Interviewer: The target is a type II toxin-antitoxin system RelE/ParE family toxin from Gammaproteobacteria: MGNQSTTIRITKTFDNTVDSAISHLALYTNEDDVIDRVIALINHFETHVLDNPYIYSRCIELTQLGVASVREFNYDGFRILYEVQKNRDDSLTIEVLLLLLQNQSIQNQLIEHCLLYK

The starting nanobody, numbered sequentially along its chain, is: DVQLVESGGGSVQAGGSLRLSCAASGRTKRVFTMAWFRQAPGKEREFVVAIGRLSRSTSYADSVKGRFTISVDNAKDTVYLQMNSLKPEDTAVYYCAASKSLYPGYSTYEYWGLGTQVTVSS

Computed backbone of the complex, before any changes:
């Protein structure tokens, strides 16, 4: 019986999609307000997922494409896609993959940012 | 835009401790990562440590792991570097850096301070 610890790993892809989302939304509203929303999003995500990494449902769209490992957090018109990785010492790493706006095509964003597509 | 001001540098005997501060001002809301770099005379600037301001995720250079600790006070837009068990090899100008990127350890930083001198004598 070991101590179970959970850490969050931000991916470069997630970082890119956060930057894109802020830049896009800032065209239509005050940038400081967009940043406040993103900060609130990330804080809510971390608080809940660190407490229970499996609390949120699998991403249905990815499950239908044969990728069942990706879970989805929804908040304030944003979607965060993440995976839970169990490390060799039984600790958990939450790998944060993408930020999407609710109306974005998940397929196009996965092709551009996450998936190697032939 | 974003200005970074370091403080807390000085001289100390080997084995001693120092605490550096970096205060950010200006348009700081999108500064998602803050870091410390250092440059000894005649050497290339090297990475020391970074912290994500939102996740508080940290990345340390191997040479400082276990001796240095970074922390952030988001209410003050300030990061701190607690440096313990200092060695003469830690003598350098320490620079605060900041990035709009969330990814800790990213090698390109957009904003830099002017640096603060740390001198560790044997």
């Amino acid at each position: 019986m070991g101590n179970q610890s959970t850490t969050i790993r931000i991916t470069k892809t997630f970082d890119n999609t956060v930057d894109s989302a802020i830049s896009h939304l800032a065209l239509y509203t005050n940038e400081d307000d967009v940043i406040d929303r993103v900060i609130a999003l990330i804080n809510h995500f971390e608080t809940h997922v660190l407490d229970n990494p499996y609390i949120y449902s699998r991403c249905i769209e990815l499950t239908q494409l044969g990728v069942a490992s990706v879970r989805e957090f929804n908040y304030d018109g944003f979607r965060i896609l993440y995976e839970v990785q169990k490390n060799r010492d039984d600790s958990l790493t939450i790998e944060v993959l993408l930020l999407l706006l609710q109306n974005q095509s998940i397929q196009n964003q996965l092709i551009e940012h996450c998936l190697l597509y032939k | 835009d974003v200005q970074l001001v370091e403080s807390g540098g000085g001289s100390v005997q080997a084995g001693g401790s120092l605490r550096l501060s970096c205060a950010a001002s200006g348009r700081t809301k999108r500064v998602f990562t803050m870091a410390w770099f250092r440059q000894a005379p005649g050497k290339e600037r090297e990475f020391v440590v970074a912290i994500g301001r939102l996740s508080r995720s940290t990345s340390y250079a191997d040479s400082v792991k276990g001796r240095f600790t970074i922390s952030v006070d988001n209410a003050k837009d300030t990061v701190y570097l607690q440096m313990n068990s200092l060695k003469p090899e830690d003598t350098a100008v320490y620079y605060c850096a900041a990035s709009k990127s969330l990814y800790p350890g990213y090698s390109t930083y957009e904003y830099w301070g002017l640096g603060t001198q740390v001198t560790v004598s044997s």

Designer: All structures and binding effects here are predicted by computation, not measured in a laboratory.

Interviewer: Does p.Ser55Thr make the binder stickier?

Designer: Yes, it is predicted to be stickier. In CDR2, serine only grazes the target's Glu46, while threonine also brushes Ile10 and Ile42. Its extra methyl group may suit those greasy neighbours. This variant becomes the current lead.

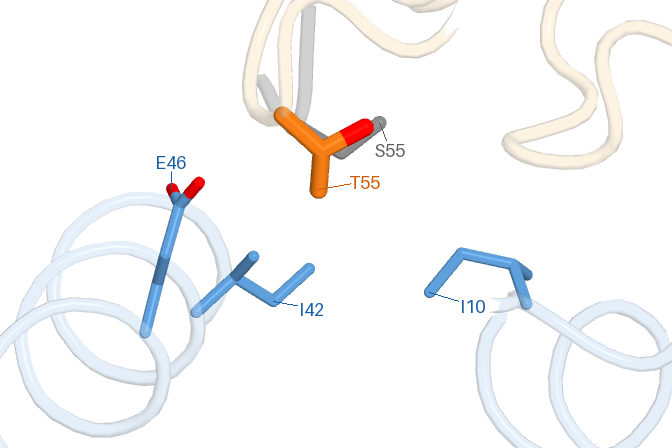
The p.Ser55Thr edit beside target Ile10, Ile42 and Glu46, with the old side chain gray, the new one orange and target residues blue. Here and below, any dashes link polar atoms that lie close in one sampled model; some don't hold up in repeat predictions, and the text doesn't count them.

Interviewer: Evaluate the effect of p.Arg30Thr/p.Leu102Arg/p.Tyr103Thr on affinity.

Designer: Predicted affinity hardly changes, though the pose differs. CDR1's Arg30 gives up salt bridges to target Asp19 and Glu31. In CDR3, Arg102 takes them over, perhaps compensating, but leaves the hydrophobic patch of target Phe14, Val18 and Ile42 that leucine covered. Thr103 keeps only tyrosine's contact with target Asp15. The lead stands.

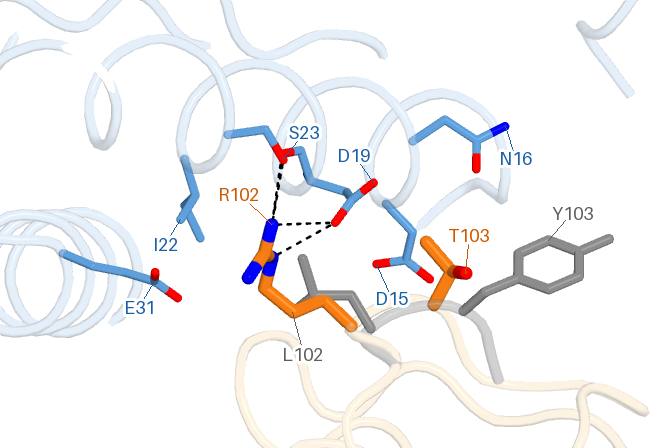
The p.Leu102Arg/p.Tyr103Thr edits near target Asp15, Asp19 and Glu31, with the old binder laid onto the new pose.

Interviewer: Is p.Arg27Lys/p.Lys29Arg/p.Phe32Leu likely to hurt the interaction?

Designer: Yes, it likely hurts badly, and no reliable pose emerges. In the lead, these CDR1 residues line a target helix: Arg27 pairs with its Glu31 and Asp32, Lys29 with Asp36, and Phe32 rests on Ile35 and Ile39. The edits preserve charge, so shape may matter, but none can be singled out.

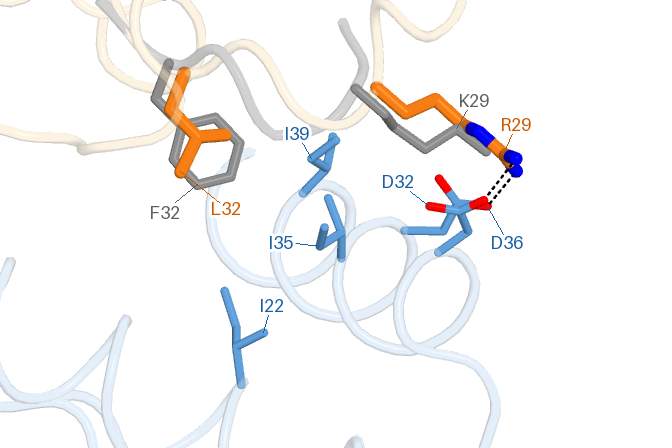
The p.Lys29Arg/p.Phe32Leu edits near target Asp32, Ile35, Asp36 and Ile39.

Interviewer: Does p.Lys29Pro/p.Thr55Ser/p.Ser107Glu make it stickier?

Designer: No, it comes out far less sticky in the prediction, with no dependable pose. Proline cannot form Lys29's salt bridge to target Asp36, and Ser55 undoes the earlier gain; both may contribute. Ser107, in CDR3, has no lasting target contact to lose.

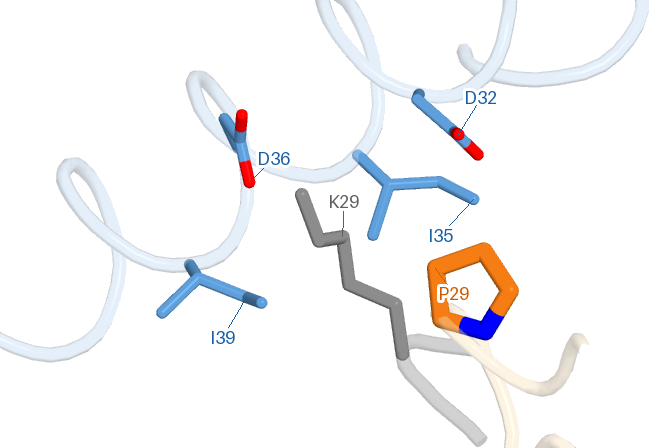
The p.Lys29Pro edit near target Ile35 and Asp36, with the variant laid onto the earlier design's pose.

Interviewer: How does p.Arg56Gly/p.Ser57Glu/p.Tyr103Lys affect affinity?

Designer: Predicted affinity increases, and all three edits enter the current lead. Ser57 in CDR2 only skims target Ile8, whereas Glu57 lies against Arg9 and hydrogen-bonds to the Ile10 backbone on that strand. Lys103 bonds to the same backbone, but loses tyrosine's contacts with target Lys12 and Asp15 and sits near the like-charged Arg9. Position 56 makes no steady contact either way. Gripping the strand may explain the gain, though no edit is isolated.

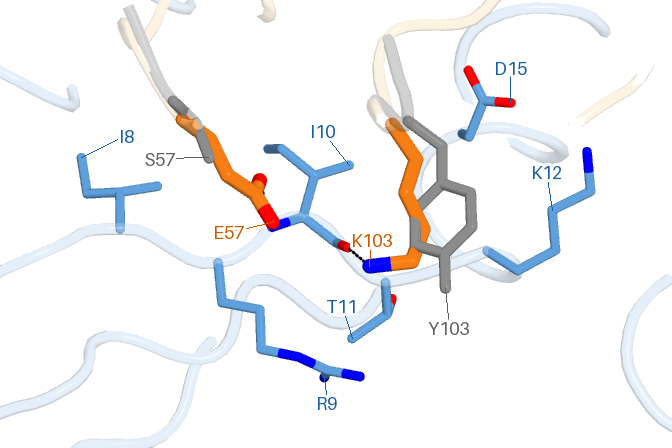
The p.Ser57Glu/p.Tyr103Lys edits beside target Arg9, Ile10 and Thr11.

Interviewer: Would p.Arg30Pro hurt the interaction?

Designer: No, the predicted interaction stays about the same. Arginine forms a salt bridge with target Asp19 and leans on Ile22 and Ile35, while proline merely brushes Ile35. The contacts don't explain why that loss costs so little. The lead keeps arginine.

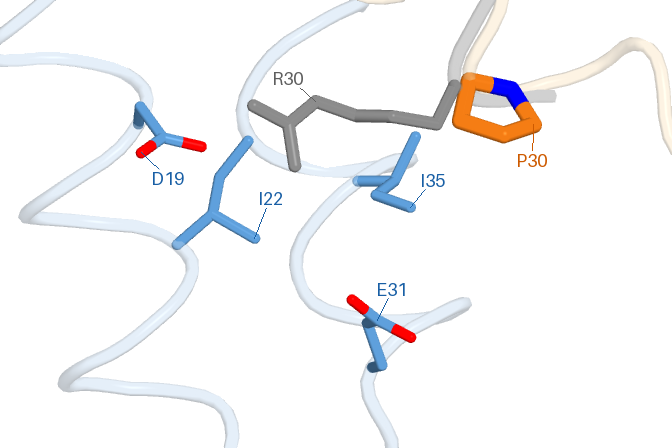
The p.Arg30Pro edit near target Asp19, Ile22 and Ile35.

Interviewer: Is the binder stickier with p.Thr33Ile/p.Lys103Tyr?

Designer: No, it is predicted to be much less sticky. Tyr103 regains target Lys12 and Asp15 but lacks lysine's bond to the Ile10 backbone, and the binder's Glu57 loses its hold on that strand too. Position 33, in CDR1, makes no steady contact before or after, so any effect it has is presumably indirect.

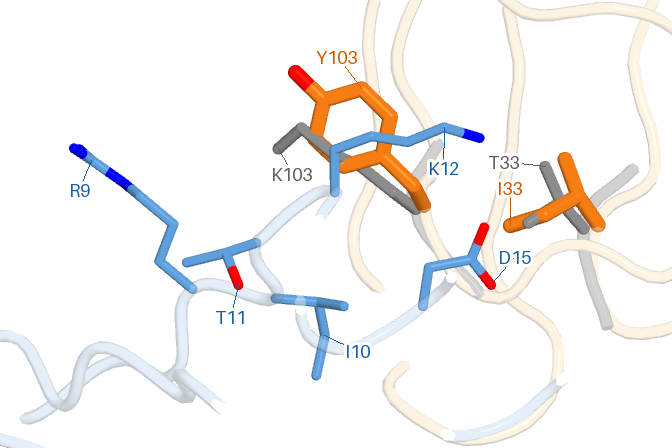
The p.Thr33Ile/p.Lys103Tyr edits, with target Arg9, Ile10, Lys12 and Asp15.

Interviewer: Evaluate p.Arg27His/p.Leu102Tyr for its effect on affinity.

Designer: Computed affinity decreases sharply, and the pose shifts. His27 loses arginine's faint touch on target Glu31. Of leucine's contacts with target Phe14, Asp15, Val18 and Ile42, Tyr102 retains only Ile42, suggesting that the ring fits poorly. The binder's Arg30 gains polar contacts, but Lys29 lets go of target Ile35 and Asp36.

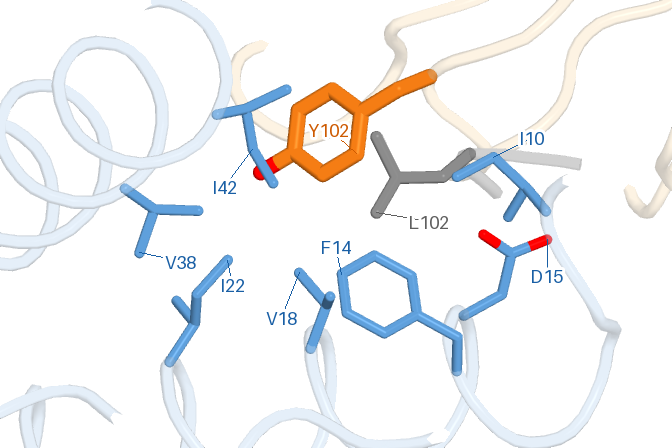
The p.Leu102Tyr edit among target Phe14, Asp15, Val18 and Ile42.

Interviewer: Is p.Tyr106Thr likely to do harm?

Designer: No, the modelled interaction is about the same. Neither residue at this CDR3 position touches the target steadily, which may be why. Tyrosine stays.

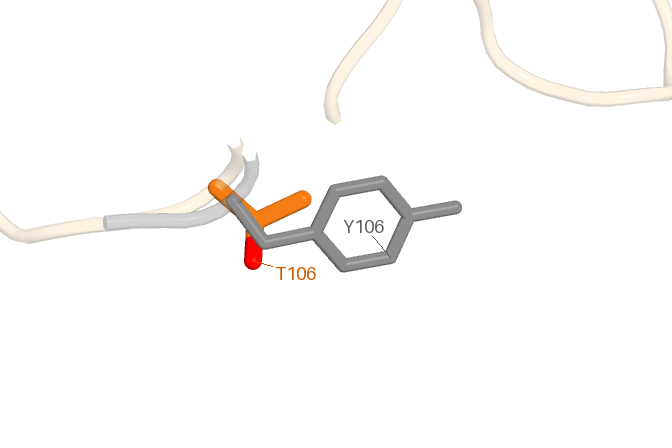
The p.Tyr106Thr edit, with no target residue close enough to be drawn.

Interviewer: Does p.Arg27Tyr/p.Leu102Val/p.Lys103Trp make it stickier?

Designer: No, the prediction is far less sticky, in a shifted pose. Tyr27 gains a hydrogen bond to target Glu31, but the shorter Val102 only skims leucine's patch. Trp103 trades lysine's backbone bond for packing against target Ile8, Ile10, Phe14 and Ile42, and the binder's Lys29 switches from target Asp36 to Asp32. The new contacts apparently cannot replace the old fit.

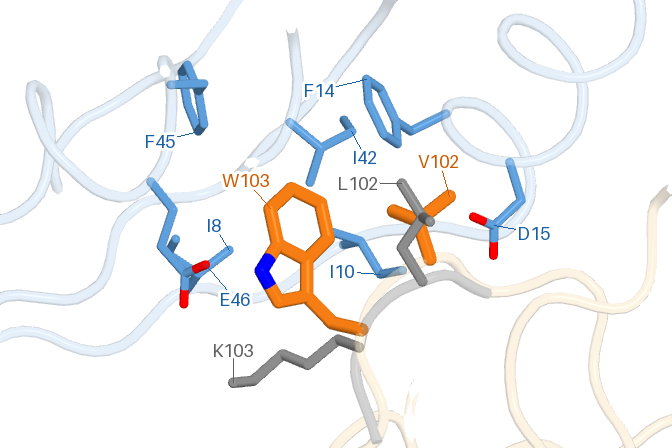
The p.Leu102Val/p.Lys103Trp edits near target Ile10, Phe14 and Ile42, with the old binder laid onto the new pose.

Interviewer: What does p.Leu102Phe do to affinity?

Designer: Predicted affinity decreases. Phenylalanine keeps the backbone hydrogen bond to target Asp15 and the packing against Val18, but loses Phe14 and Ile42. Both side chains are hydrophobic, so shape seems decisive: a flat ring probably cannot nestle between the target's helices as branched leucine does.

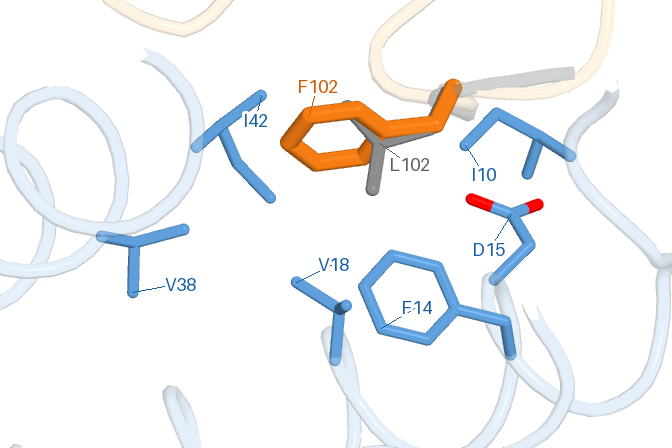
The p.Leu102Phe edit among target Phe14, Asp15, Val18 and Ile42.

Interviewer: Could p.Lys29Arg hurt the interaction?

Designer: No, it probably stays the same in the model. Arginine preserves lysine's contacts with target Ile35 and Asp36 and adds a salt bridge to Asp32. Either long, positive side chain seems to suit this acidic stretch, and the lead keeps lysine.

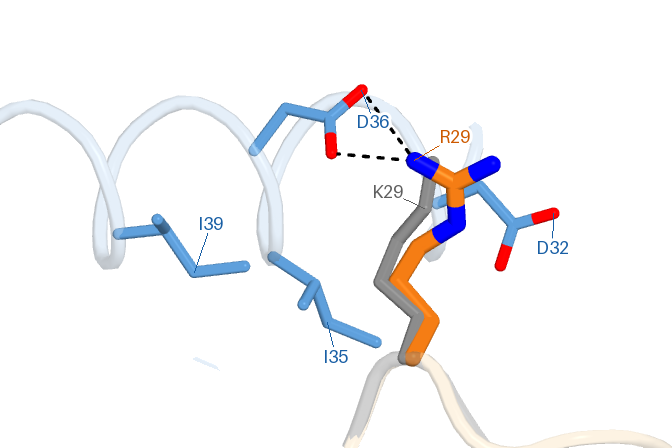
The p.Lys29Arg edit beside target Asp32, Ile35 and Asp36.

Interviewer: Does p.Lys103Tyr/p.Pro104Leu make the binder stickier?

Designer: Yes, it is predicted to be stickier, and both edits join the current lead. Tyr103 gives up the bond to the target's Ile10 backbone, lies against Thr11, Lys12 and Asp15, and removes a positive charge near Arg9. Position 104 makes no steady contact, though replacing proline may relax CDR3. The same tyrosine fared badly alongside Ile33, when the binder's Glu57 lost its grip; here that grip survives, so context appears to matter.

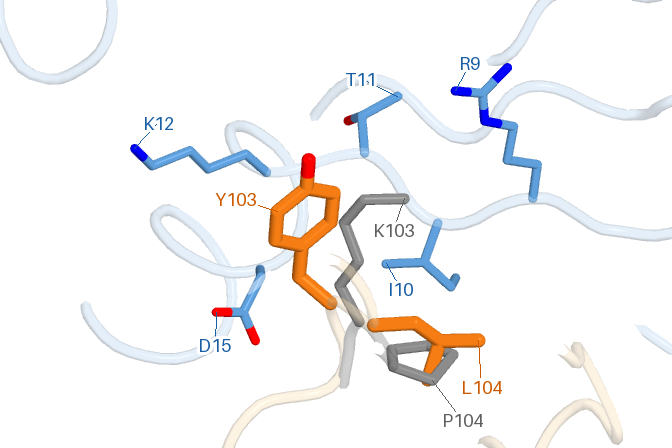
The p.Lys103Tyr/p.Pro104Leu edits near target Arg9, Thr11, Lys12 and Asp15.

Interviewer: Evaluate the effect of p.Arg30Ile/p.Ser101Leu/p.Tyr106Ser.

Designer: Computed affinity decreases. Ile30 loses arginine's hold on target Asp19 and Ile22, and Ser106 loses a contact that tyrosine now makes with target Lys12. In CDR3, Leu101 presses on target Asp15, which serine only grazed, placing a greasy group against a charge. The binder's Arg27 gains salt bridges, apparently to little avail. Since proline was tolerated at 30, losing arginine may not be the cause.

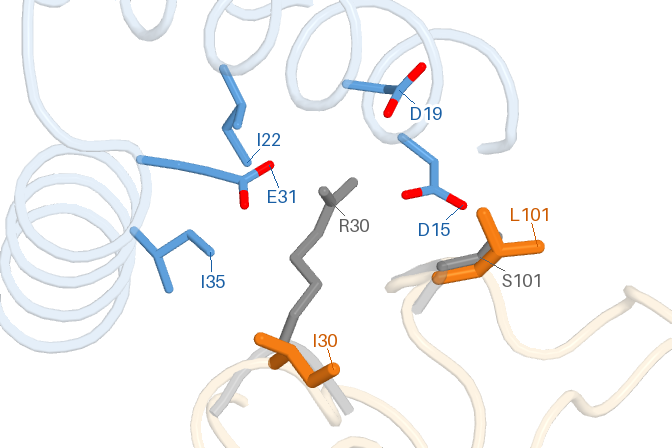
The p.Arg30Ile/p.Ser101Leu edits near target Asp15, Asp19, Ile22 and Ile35.

Interviewer: Is p.Lys29Asp/p.Glu57Ser/p.Leu102Tyr likely to hurt?

Designer: Yes, severe harm is predicted, and no trustworthy pose forms. Asp29 would put a negative charge where lysine pairs with target Asp36, Ser57 removes the glutamate that holds the target's strand, and Tyr102 replaces the well-fitted leucine. Any of them could contribute.

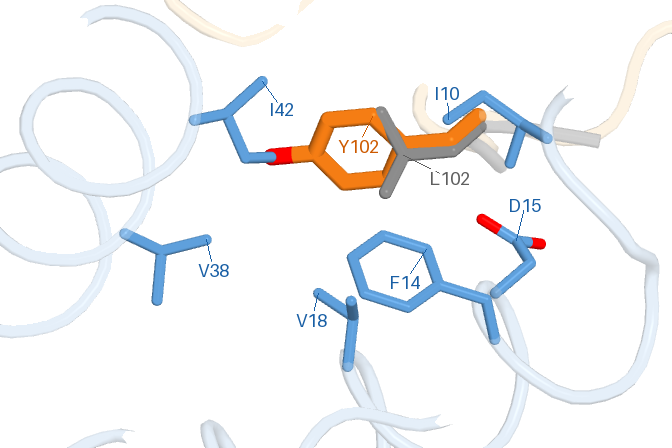
The p.Leu102Tyr edit near target Phe14, Val18 and Ile42.

Interviewer: Is it stickier with p.Phe32Trp/p.Tyr106Asn?

Designer: No, it is predicted to be about equally sticky. Trp32 keeps phenylalanine's contact with target Ile39 and also reaches Val18, Ile22 and Val38. Asn106 hydrogen-bonds to target Lys12 instead of packing against it. The larger ring seems to fit, but the pair brings no clear gain, so the lead stands.

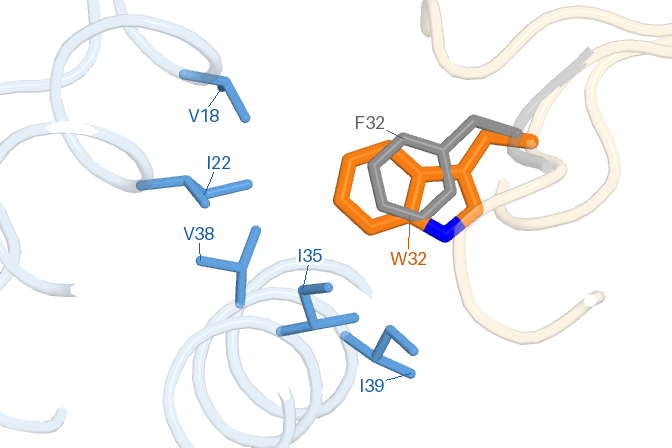
The p.Phe32Trp edit among target Val18, Ile22, Val38 and Ile39.

Interviewer: How does affinity respond to p.Lys29Gln/p.Phe32Leu/p.Leu102Val?

Designer: Predicted affinity falls steeply. Gln29 replaces the salt bridge to target Asp36 with neutral hydrogen bonds, and Leu32 still touches target Ile39. Val102 picks up target Ile10 but no longer reaches Val18 or Ile42. Lost charge and shallower packing are both plausible causes.

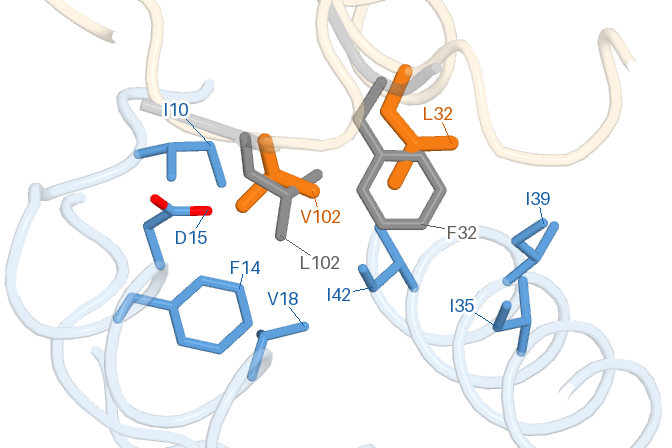
The p.Phe32Leu/p.Leu102Val edits near target Phe14, Val18, Ile39 and Ile42.

Interviewer: Would p.Leu102Tyr alone hurt the interaction?

Designer: Yes, it is expected to hurt greatly. Tyrosine keeps the backbone bond to target Asp15 and touches Val18 and Ile42, but loses the packing on Phe14 and Asp15. The binder's Arg30 also leaves target Ile22, while Arg27 and Arg30 gain salt bridges. A bulky ring with a polar tip seems ill suited to this hydrophobic site, and extra charge pairs do not rescue it.

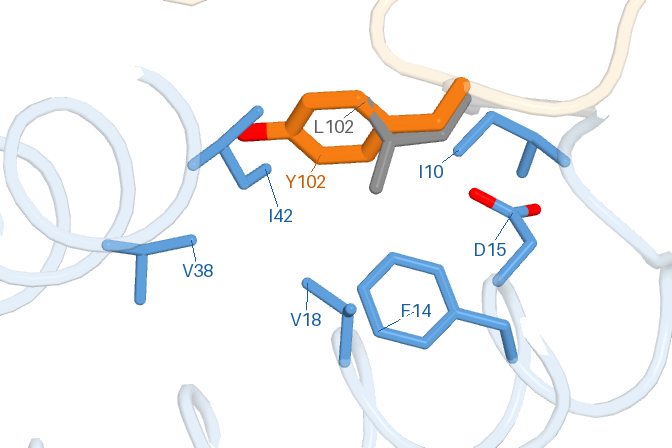
The p.Leu102Tyr edit among target Phe14, Asp15, Val18 and Ile42.

Interviewer: Which design is best overall?

Designer: The one carrying p.Ser55Thr/p.Arg56Gly/p.Ser57Glu/p.Pro104Leu, with Tyr103 restored. It is predicted to bind far better than the starting nanobody, with a confidently modelled interface. Its sequence is: DVQLVESGGGSVQAGGSLRLSCAASGRTKRVFTMAWFRQAPGKEREFVVAIGRLTGETSYADSVKGRFTISVDNAKDTVYLQMNSLKPEDTAVYYCAASKSLYLGYSTYEYWGLGTQVTVSS

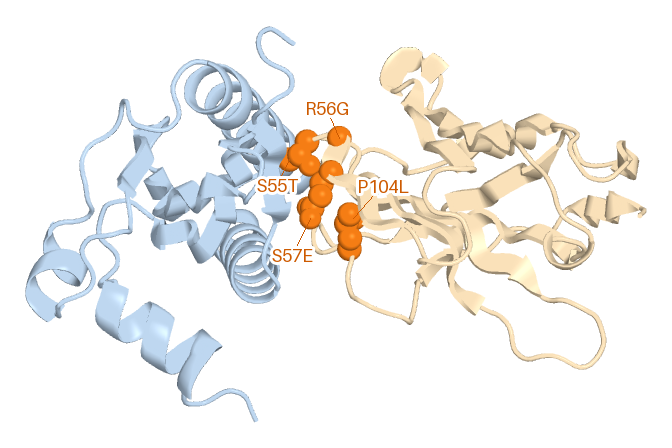
The whole final complex, with the target pale blue, the binder pale orange and side chains that differ from the start as orange spheres.

Interviewer: What does this target want from a binder?

Designer: The predictions favor leucine at binder position 102, filling the patch of target Phe14, Val18 and Ile42 while its backbone bonds to Asp15. Beside it, Tyr103 covers target Thr11, Lys12 and Asp15, though its value depends on context.

In CDR2, they favor Thr55 against target Ile8 and Ile10, and Glu57 against Arg9 and the Ile10 backbone, although glutamate's benefit is never isolated. The unchanged Leu54 adds hydrophobic packing on target Ile39 and Ile42. In CDR1, they favor lysine or arginine at 29, facing target Asp36, and an aromatic ring at 32, over Ile39. Positions 30 and 106 look more forgiving.

The clearest thing to avoid is phenylalanine or tyrosine at 102. Valine there, leucine at 32, isoleucine at 33, replacing Arg27 and removing the positive charge at 29 are also suspect, but appear only in combined edits. In these models, extra salt bridges do not make up for a poor fit in the hydrophobic patch.